The surface of glutathione peroxidase that this nanobody covers is made mostly of two loops, together with a short piece of strand and a tyrosine from a helix.

Target sequence: MASIDSFSAPALAGEMVDFSRFRNQVVLIVNVASQCGYTPQYEGLEALYRDYKDRGFTVLGFPCDQFGHQEPGSASEIQDFCSRTYNVTFPLFAKIEVNGPHAHAIYTWLKNEKPGVLGTQGIKWNFTKFLLGRDGQVRARYGSSTKPEELRPAIEQALDDAPADPQP

Starting nanobody: QVQLQESGGGLVQAGGSLRLSCAASGTTIDFYDMGWYRQAPGKERELVAGIDPDGKANYADSVKSRFTISRDNAKNTVYLQMNSLKPEDTAVYYCAASDFLDPDRLYWGQGTQVTVSS

Residues are numbered sequentially along each chain, not by an antibody scheme. All structures and outcomes here are computed predictions, with no binding measurements behind them. Each step mutates the best design so far, initially the starting nanobody.

## Step 1: Asp33Tyr

The starting nanobody has no reliable placement on the target, so the contacts of its CDR1 residue Asp33 are unknown. What does Asp33Tyr do?

Prediction: The variant comes out behind and is dropped. It cannot be placed reliably either, so no contacts explain the result.

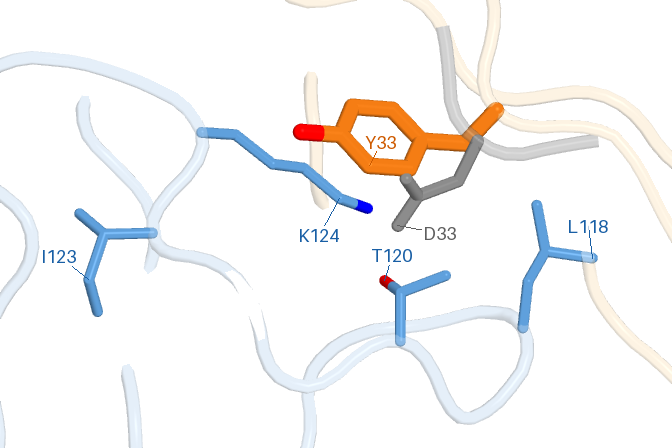
Asp33Tyr, with the old side chain in gray, the new one in orange, and target Leu118, Thr120, Ile123 and Lys124 in blue. The close-ups each come from a single predicted structure, whose polar contacts are dashed; only those that persist from model to model count as bonds in the text.

## Step 2: Asp33Ser and Ser98Val

Asp33Ser removes a charge from CDR1, while Ser98Val makes CDR3 more hydrophobic. Neither old residue has known contacts. How does the pair fare?

Prediction: Predicted affinity decreases, and the starting design stays. The binding mode remains uncertain, and the two effects cannot be separated.

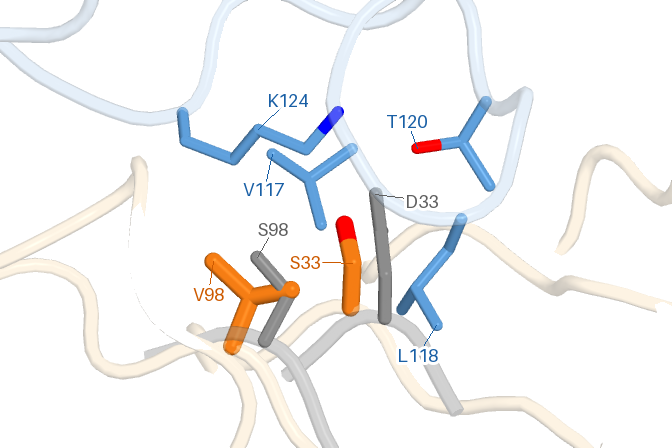
Asp33Ser and Ser98Val, with target Val117, Leu118, Thr120 and Lys124.

## Step 3: Asp33Asn

Asp33Asn keeps the shape of the binder's aspartate, whose partners are still unknown, but neutralizes it. What follows?

Prediction: The modelled interaction gets weaker, again without a dependable structure to say why. Asp33 is retained.

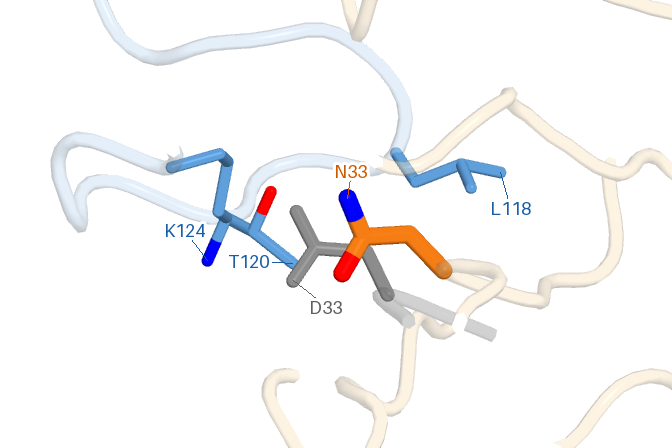
Asp33Asn, with target Leu118, Thr120 and Lys124.

## Step 4: Pro103Asp and Arg105Lys

In CDR3, Pro103Asp replaces a rigid ring with an acid, and Arg105Lys exchanges one base for another. No contacts can be assigned to either original residue. What is the effect?

Prediction: Predicted affinity increases, and both mutations are carried forward. The nanobody now takes a defined position. Its Asp103 forms a salt bridge with target Arg141, rests against target Gly116 and Lys124, and shares a backbone hydrogen bond with target Val117, which binder Lys105 only grazes. Aspartate offers a charge and a backbone NH that proline lacks, a plausible source of the gain, though neither mutation is tested alone.

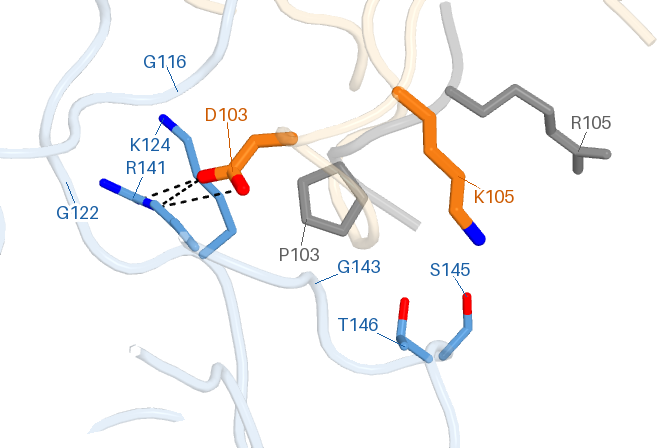
Pro103Asp and Arg105Lys, with target residues including Gly116, Lys124 and Arg141.

## Step 5: Gly50Ala and Asp104Asn

Gly50 in CDR2 brushes target Leu118, and Asp104 in CDR3 lightly touches target Val117, Arg141, Gly143 and Thr146. What happens with Gly50Ala and Asp104Asn?

Prediction: The pair falls behind in the prediction and is discarded. The defined placement is lost. The added methyl may crowd target Leu118, or the missing charge may matter near target Arg141.

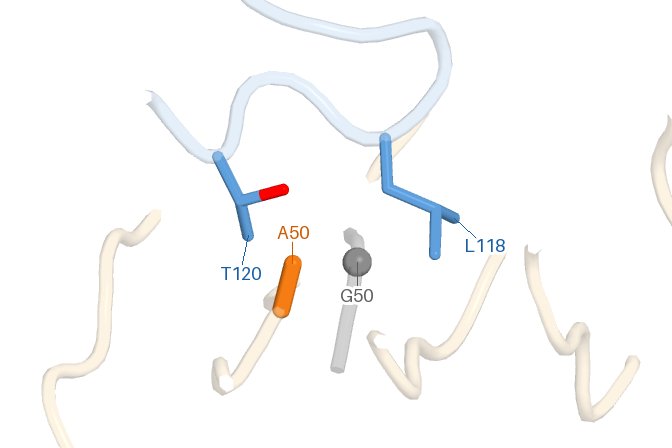
Gly50Ala, with target Leu118 and Thr120.

## Step 6: Leu101Asn and Asp102Leu

Binder Leu101 lies against target Trp125 and shares a backbone hydrogen bond with target Ser144, while binder Asp102 hydrogen-bonds to target Ser145. What comes of Leu101Asn with Asp102Leu?

Prediction: Predicted affinity decreases, so neither is kept. The model no longer settles on a binding mode. Reversing the nonpolar and polar pattern probably mismatches the tryptophan, the serine or both.

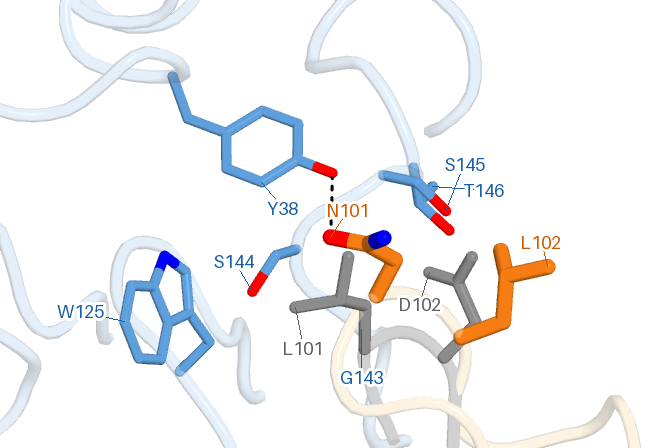
Leu101Asn and Asp102Leu, with target residues including Trp125, Ser144 and Ser145.

## Step 7: Leu101Arg

What if Leu101Arg alone puts a long, charged side chain where the binder's leucine meets target Trp125 and Ser144?

Prediction: Predicted affinity is about unchanged, and leucine stays. Arg101 leans on target Tyr38 instead of Trp125, keeps the backbone bond to target Ser144 and adds hydrogen bonding with target Ser145. The gains and the loss seem to cancel.

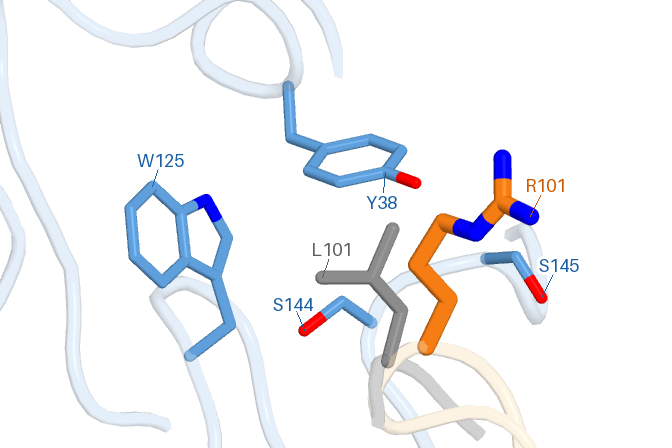
Leu101Arg, with target Tyr38, Trp125, Ser144 and Ser145.

## Step 8: Asp33Ile

In the best design so far, Asp33 sits against target Thr120 and Lys124, with a hydrogen bond to the first and a salt bridge to the second. How does Asp33Ile fare?

Prediction: The modelled interaction gets much stronger, and the mutation is adopted. Ile33 nestles against target Leu118 and Thr120. Binder Tyr37 shifts its hydrogen bond from the backbone of target Val117 to that of Leu118, binder Asp104 closes on target Arg141, and binder Phe100 leaves target Trp125.

A compact hydrocarbon probably suits the target's leucine better than a charge that must shed water. The earlier tyrosine, serine and asparagine are bulkier or more polar, though they are tested with a different CDR3.

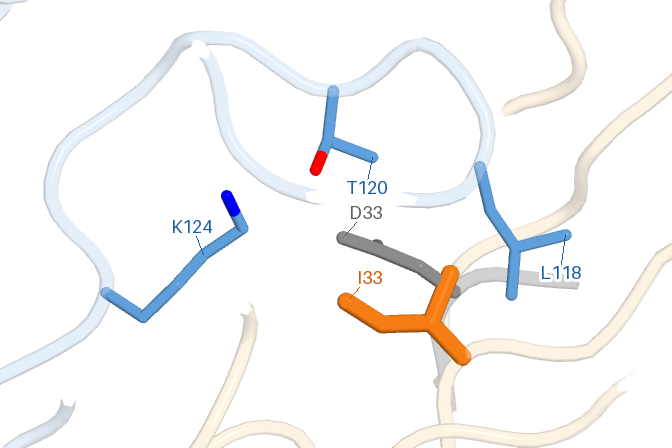
Asp33Ile, with target Leu118, Thr120 and Lys124.

## Step 9: Phe100Tyr

Phe100 in CDR3 rests on target Lys124. What does the extra hydroxyl of Phe100Tyr do?

Prediction: The two designs come out roughly level, so phenylalanine remains. Tyr100 makes the same contact, suggesting that the ring does the work and the hydroxyl adds little.

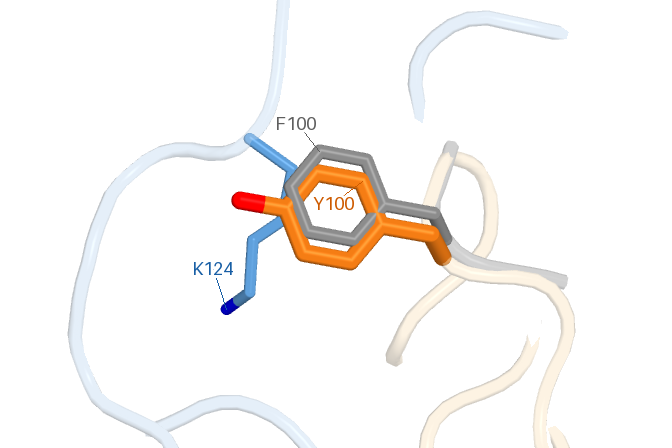
Phe100Tyr, with target Lys124.

## Step 10: Leu101Glu

Binder Leu101 still touches target Trp125 and bonds to the backbone of target Ser144. What is the result of Leu101Glu?

Prediction: Predicted affinity decreases, and the best design so far stands. Glu101 keeps both contacts and adds a hydrogen bond to target Tyr38, while binder Asp102 gains contact with target Gly143. These contacts do not explain the decline. One possibility is the cost of another acid in an already acidic loop.

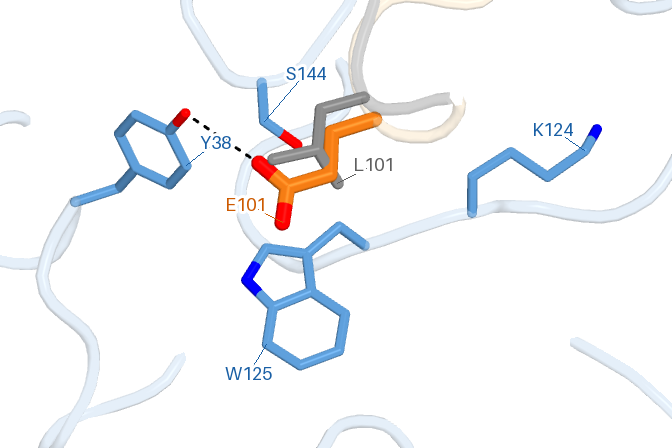
Leu101Glu, with target Tyr38, Lys124, Trp125 and Ser144.

## Step 11: Phe100Glu

Phe100Glu replaces the binder's ring on target Lys124 with a negatively charged side chain. Which way does the prediction move?

Prediction: The modelled interaction weakens, and Phe100 is retained. Glu100 touches the lysine but forms no salt bridge. Binder Leu101 gains a hydrogen bond to the backbone of target Ser145 as binder Asp102 loses one, and binder Asp103 leaves target Gly116. An aromatic ring may cover the lysine's hydrocarbon stem better.

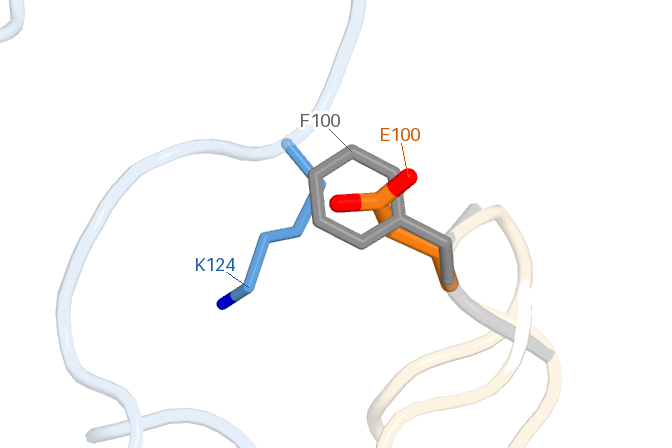
Phe100Glu, with target Lys124.

## Step 12: Asp102Ile

Binder Asp102 sits against target Ser145 and hydrogen-bonds to both its backbone and its side chain. What does Asp102Ile do?

Prediction: Predicted affinity decreases sharply, and the mutation is rejected. The nanobody can no longer be positioned with confidence. Isoleucine's side chain cannot accept hydrogen bonds, so a polar anchor is probably lost.

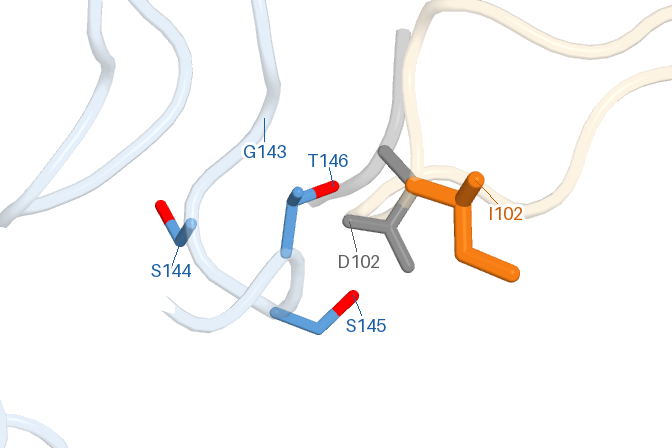
Asp102Ile, with target Gly143, Ser144, Ser145 and Thr146.

## Step 13: Asp99Tyr and Leu101Glu

Binder Asp99 has no consistent partner on the target, while binder Leu101 contacts target Trp125 and Ser144. How do Asp99Tyr and Leu101Glu fare together?

Prediction: The pair comes out ahead in the prediction, and both are carried forward. Glu101 preserves the leucine's contacts and hydrogen-bonds to target Tyr38, while Tyr99 finds no lasting partner. Since Leu101Glu alone falls behind, Asp99Tyr appears to make the difference, although not through direct contact. Removing one acid may let the loop accept another, or tyrosine may favor a useful loop shape.

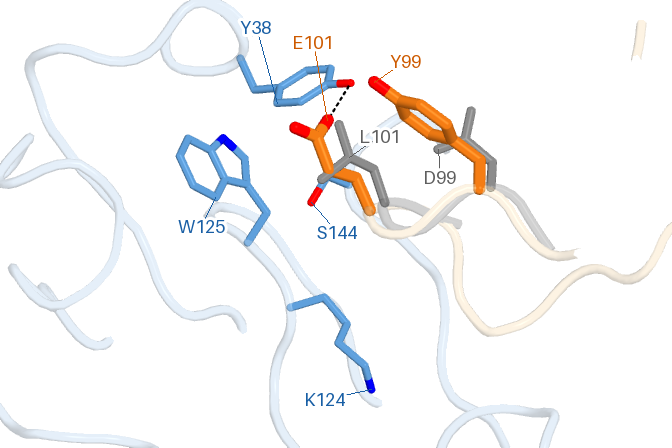
Leu101Glu and Asp99Tyr, with target Tyr38, Lys124, Trp125 and Ser144.

## Step 14: Asn58Tyr and Asp103Thr

Asn58 in CDR2 hydrogen-bonds to the backbone of target Leu118 and touches target Gly119. Binder Asp103 now forms salt bridges with target Lys124 and Arg141, besides contacting target Gly116 and Val117. What follows from Asn58Tyr with Asp103Thr?

Prediction: The modelled interaction gets far weaker, and neither is kept. Tyr58 lies on target Gly119 and Thr120 without the hydrogen bond. Thr103 still contacts target Val117 and Lys124 but cannot form salt bridges, and binder Phe100 moves from target Lys124 to Trp125. The polar losses at either mutated position could be responsible.

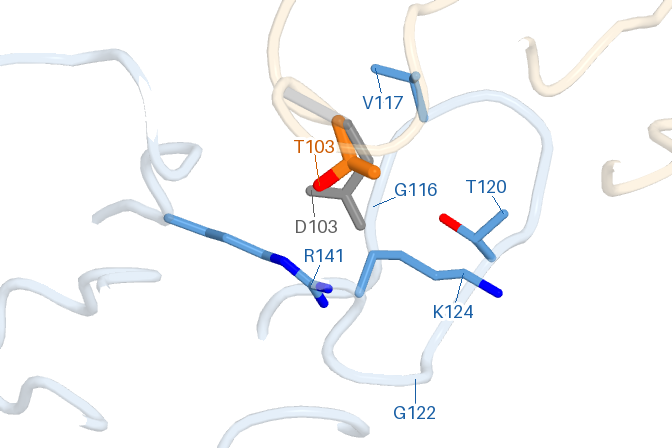
Asp103Thr, with target residues including Val117, Lys124 and Arg141.

## Step 15: Gly50Met and Asp103Asn

Gly50Met enlarges the binder residue that skims target Leu118, and Asp103Asn neutralizes the one paired with target Lys124 and Arg141. What is the outcome?

Prediction: This variant lands far behind and is set aside. Met50 still only skims the leucine. Asn103 gains hydrogen bonds to target Val117 and Thr120 but loses the salt bridges. Binder Ile33 parts from target Thr120, and binder Asn58 from target Leu118 and Gly119. Lost charge, crowding by methionine or both may be the cause.

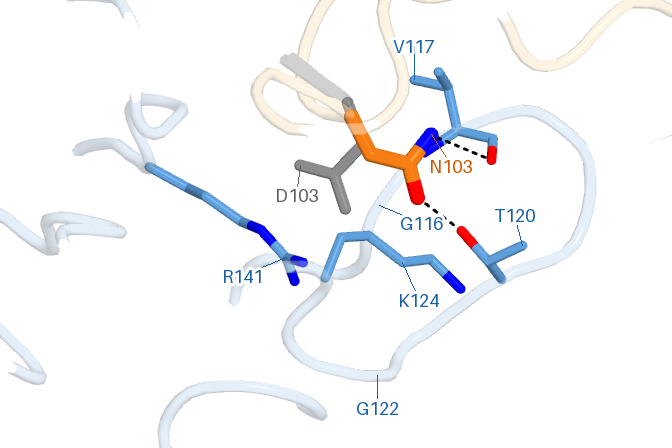
Asp103Asn, with target residues including Val117, Thr120, Lys124 and Arg141.

## Step 16: Asp102Gln and Asp104Glu

Binder Asp102 hydrogen-bonds to target Ser144 and Ser145. Binder Asp104 rests against target Arg141 and Tyr142 and bonds to the backbone of target Gly143. What happens when Asp102Gln and Asp104Glu lengthen both side chains?

Prediction: Predicted affinity decreases greatly, so both aspartates stay. Glu104 reaches target Val117 and forms salt bridges with target Lys124 and Arg141, but Gln102 makes only glancing contacts, and binder Glu101 loses its hydrogen bonds to target Tyr38 and Ser144. The new salt bridges apparently cannot make up for the disrupted hydrogen bonds.

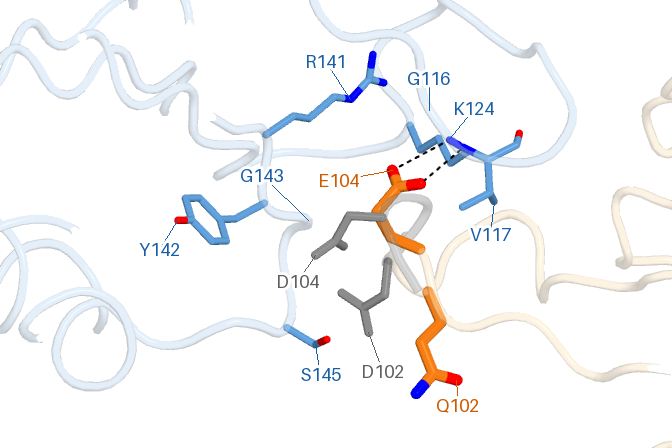
Asp104Glu and Asp102Gln, with target residues including Val117, Lys124, Arg141 and Ser145.

## Step 17: Ile33Thr and Lys105His

Binder Ile33 lies against target Leu118 and Thr120, while binder Lys105 just reaches target Val117, Ser145 and Thr146. How do Ile33Thr and Lys105His fare?

Prediction: The modelled interaction becomes much weaker, and both are dropped. Thr33 keeps the same neighbors and His105 grazes target Val117, but binder Asp102 loses its bonds to the backbone of target Ser144 and Ser145. Threonine may be too polar beside the leucine, or histidine may disturb CDR3.

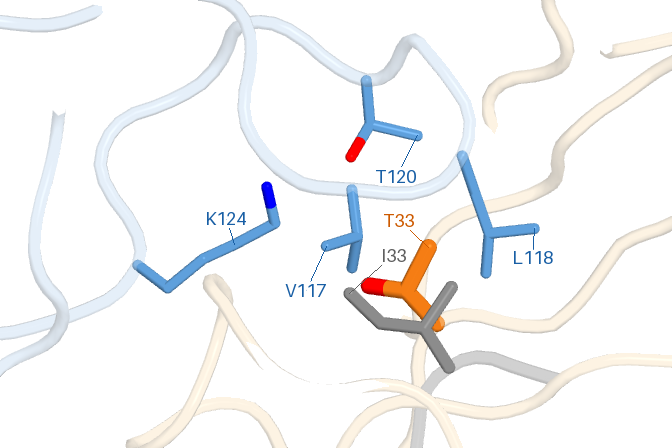
Ile33Thr, with target Val117, Leu118, Thr120 and Lys124.

## Step 18: Phe100Pro and Lys105Thr

Binder Phe100 covers target Lys124, and binder Lys105 has only faint contacts with target Val117, Ser145 and Thr146. What do Phe100Pro and Lys105Thr do?

Prediction: The pair comes out far behind and is not kept. No reliable complex emerges. Proline removes the aromatic ring and may distort the loop, though threonine could also contribute.

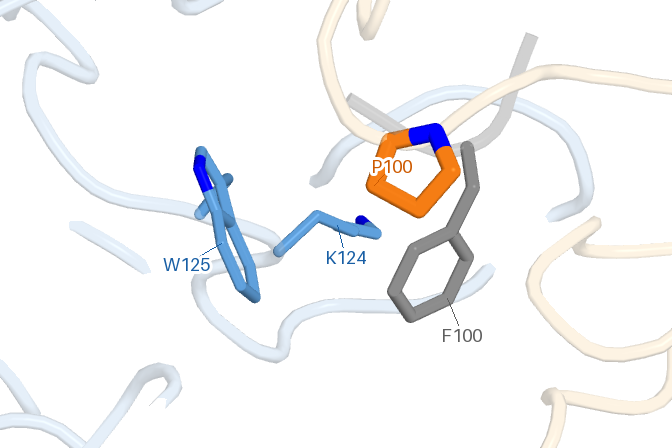
Phe100Pro, with target Lys124 and Trp125.

## What the target wants

The best design overall comes from step 13 and carries Asp33Ile, Asp99Tyr, Leu101Glu, Pro103Asp and Arg105Lys. It is far ahead of the start in the prediction, and its interface is modelled with moderate confidence.

Final nanobody: QVQLQESGGGLVQAGGSLRLSCAASGTTIDFYIMGWYRQAPGKERELVAGIDPDGKANYADSVKSRFTISRDNAKNTVYLQMNSLKPEDTAVYYCAASYFEDDDKLYWGQGTQVTVSS

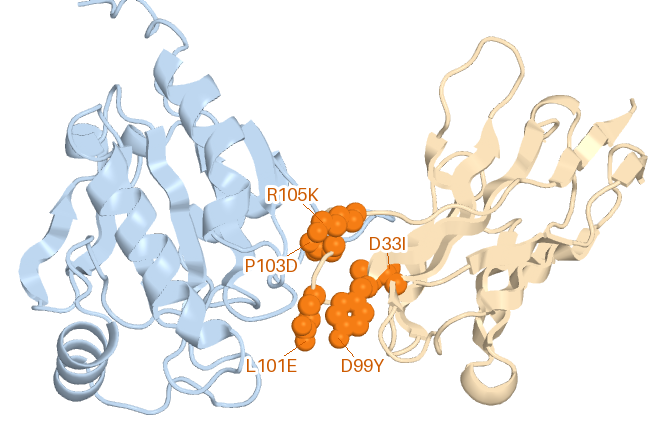
The final complex, with the target in pale blue, the binder in pale orange and the side chains that differ from the start as orange spheres.

The predictions favor a largely nonpolar surround for target Leu118. Binder Ile33, Tyr37, Leu47 and Leu106 supply it, while binder Tyr37 and Asn58 hydrogen-bond to that leucine's backbone. At binder position 33, isoleucine is preferred even to a salt-bridging aspartate.

In CDR3, they favor short acids: Asp102 for target Ser144 and Ser145, Asp103 for target Lys124 and Arg141, and Asp104 for target Arg141 through Gly143. Only Asp102 is tested by a single mutation. Binder position 100 does best with an aromatic ring on target Lys124. Position 101 bonds to target Ser144 through its backbone and accepts leucine or arginine, with glutamate coming out ahead only alongside binder Tyr99.

The predictions argue against replacing those aspartates or putting an acid at binder position 100 and, less certainly, against enlarging binder Gly50 or Asn58. An added hydrogen bond or salt bridge does not by itself mean higher predicted affinity.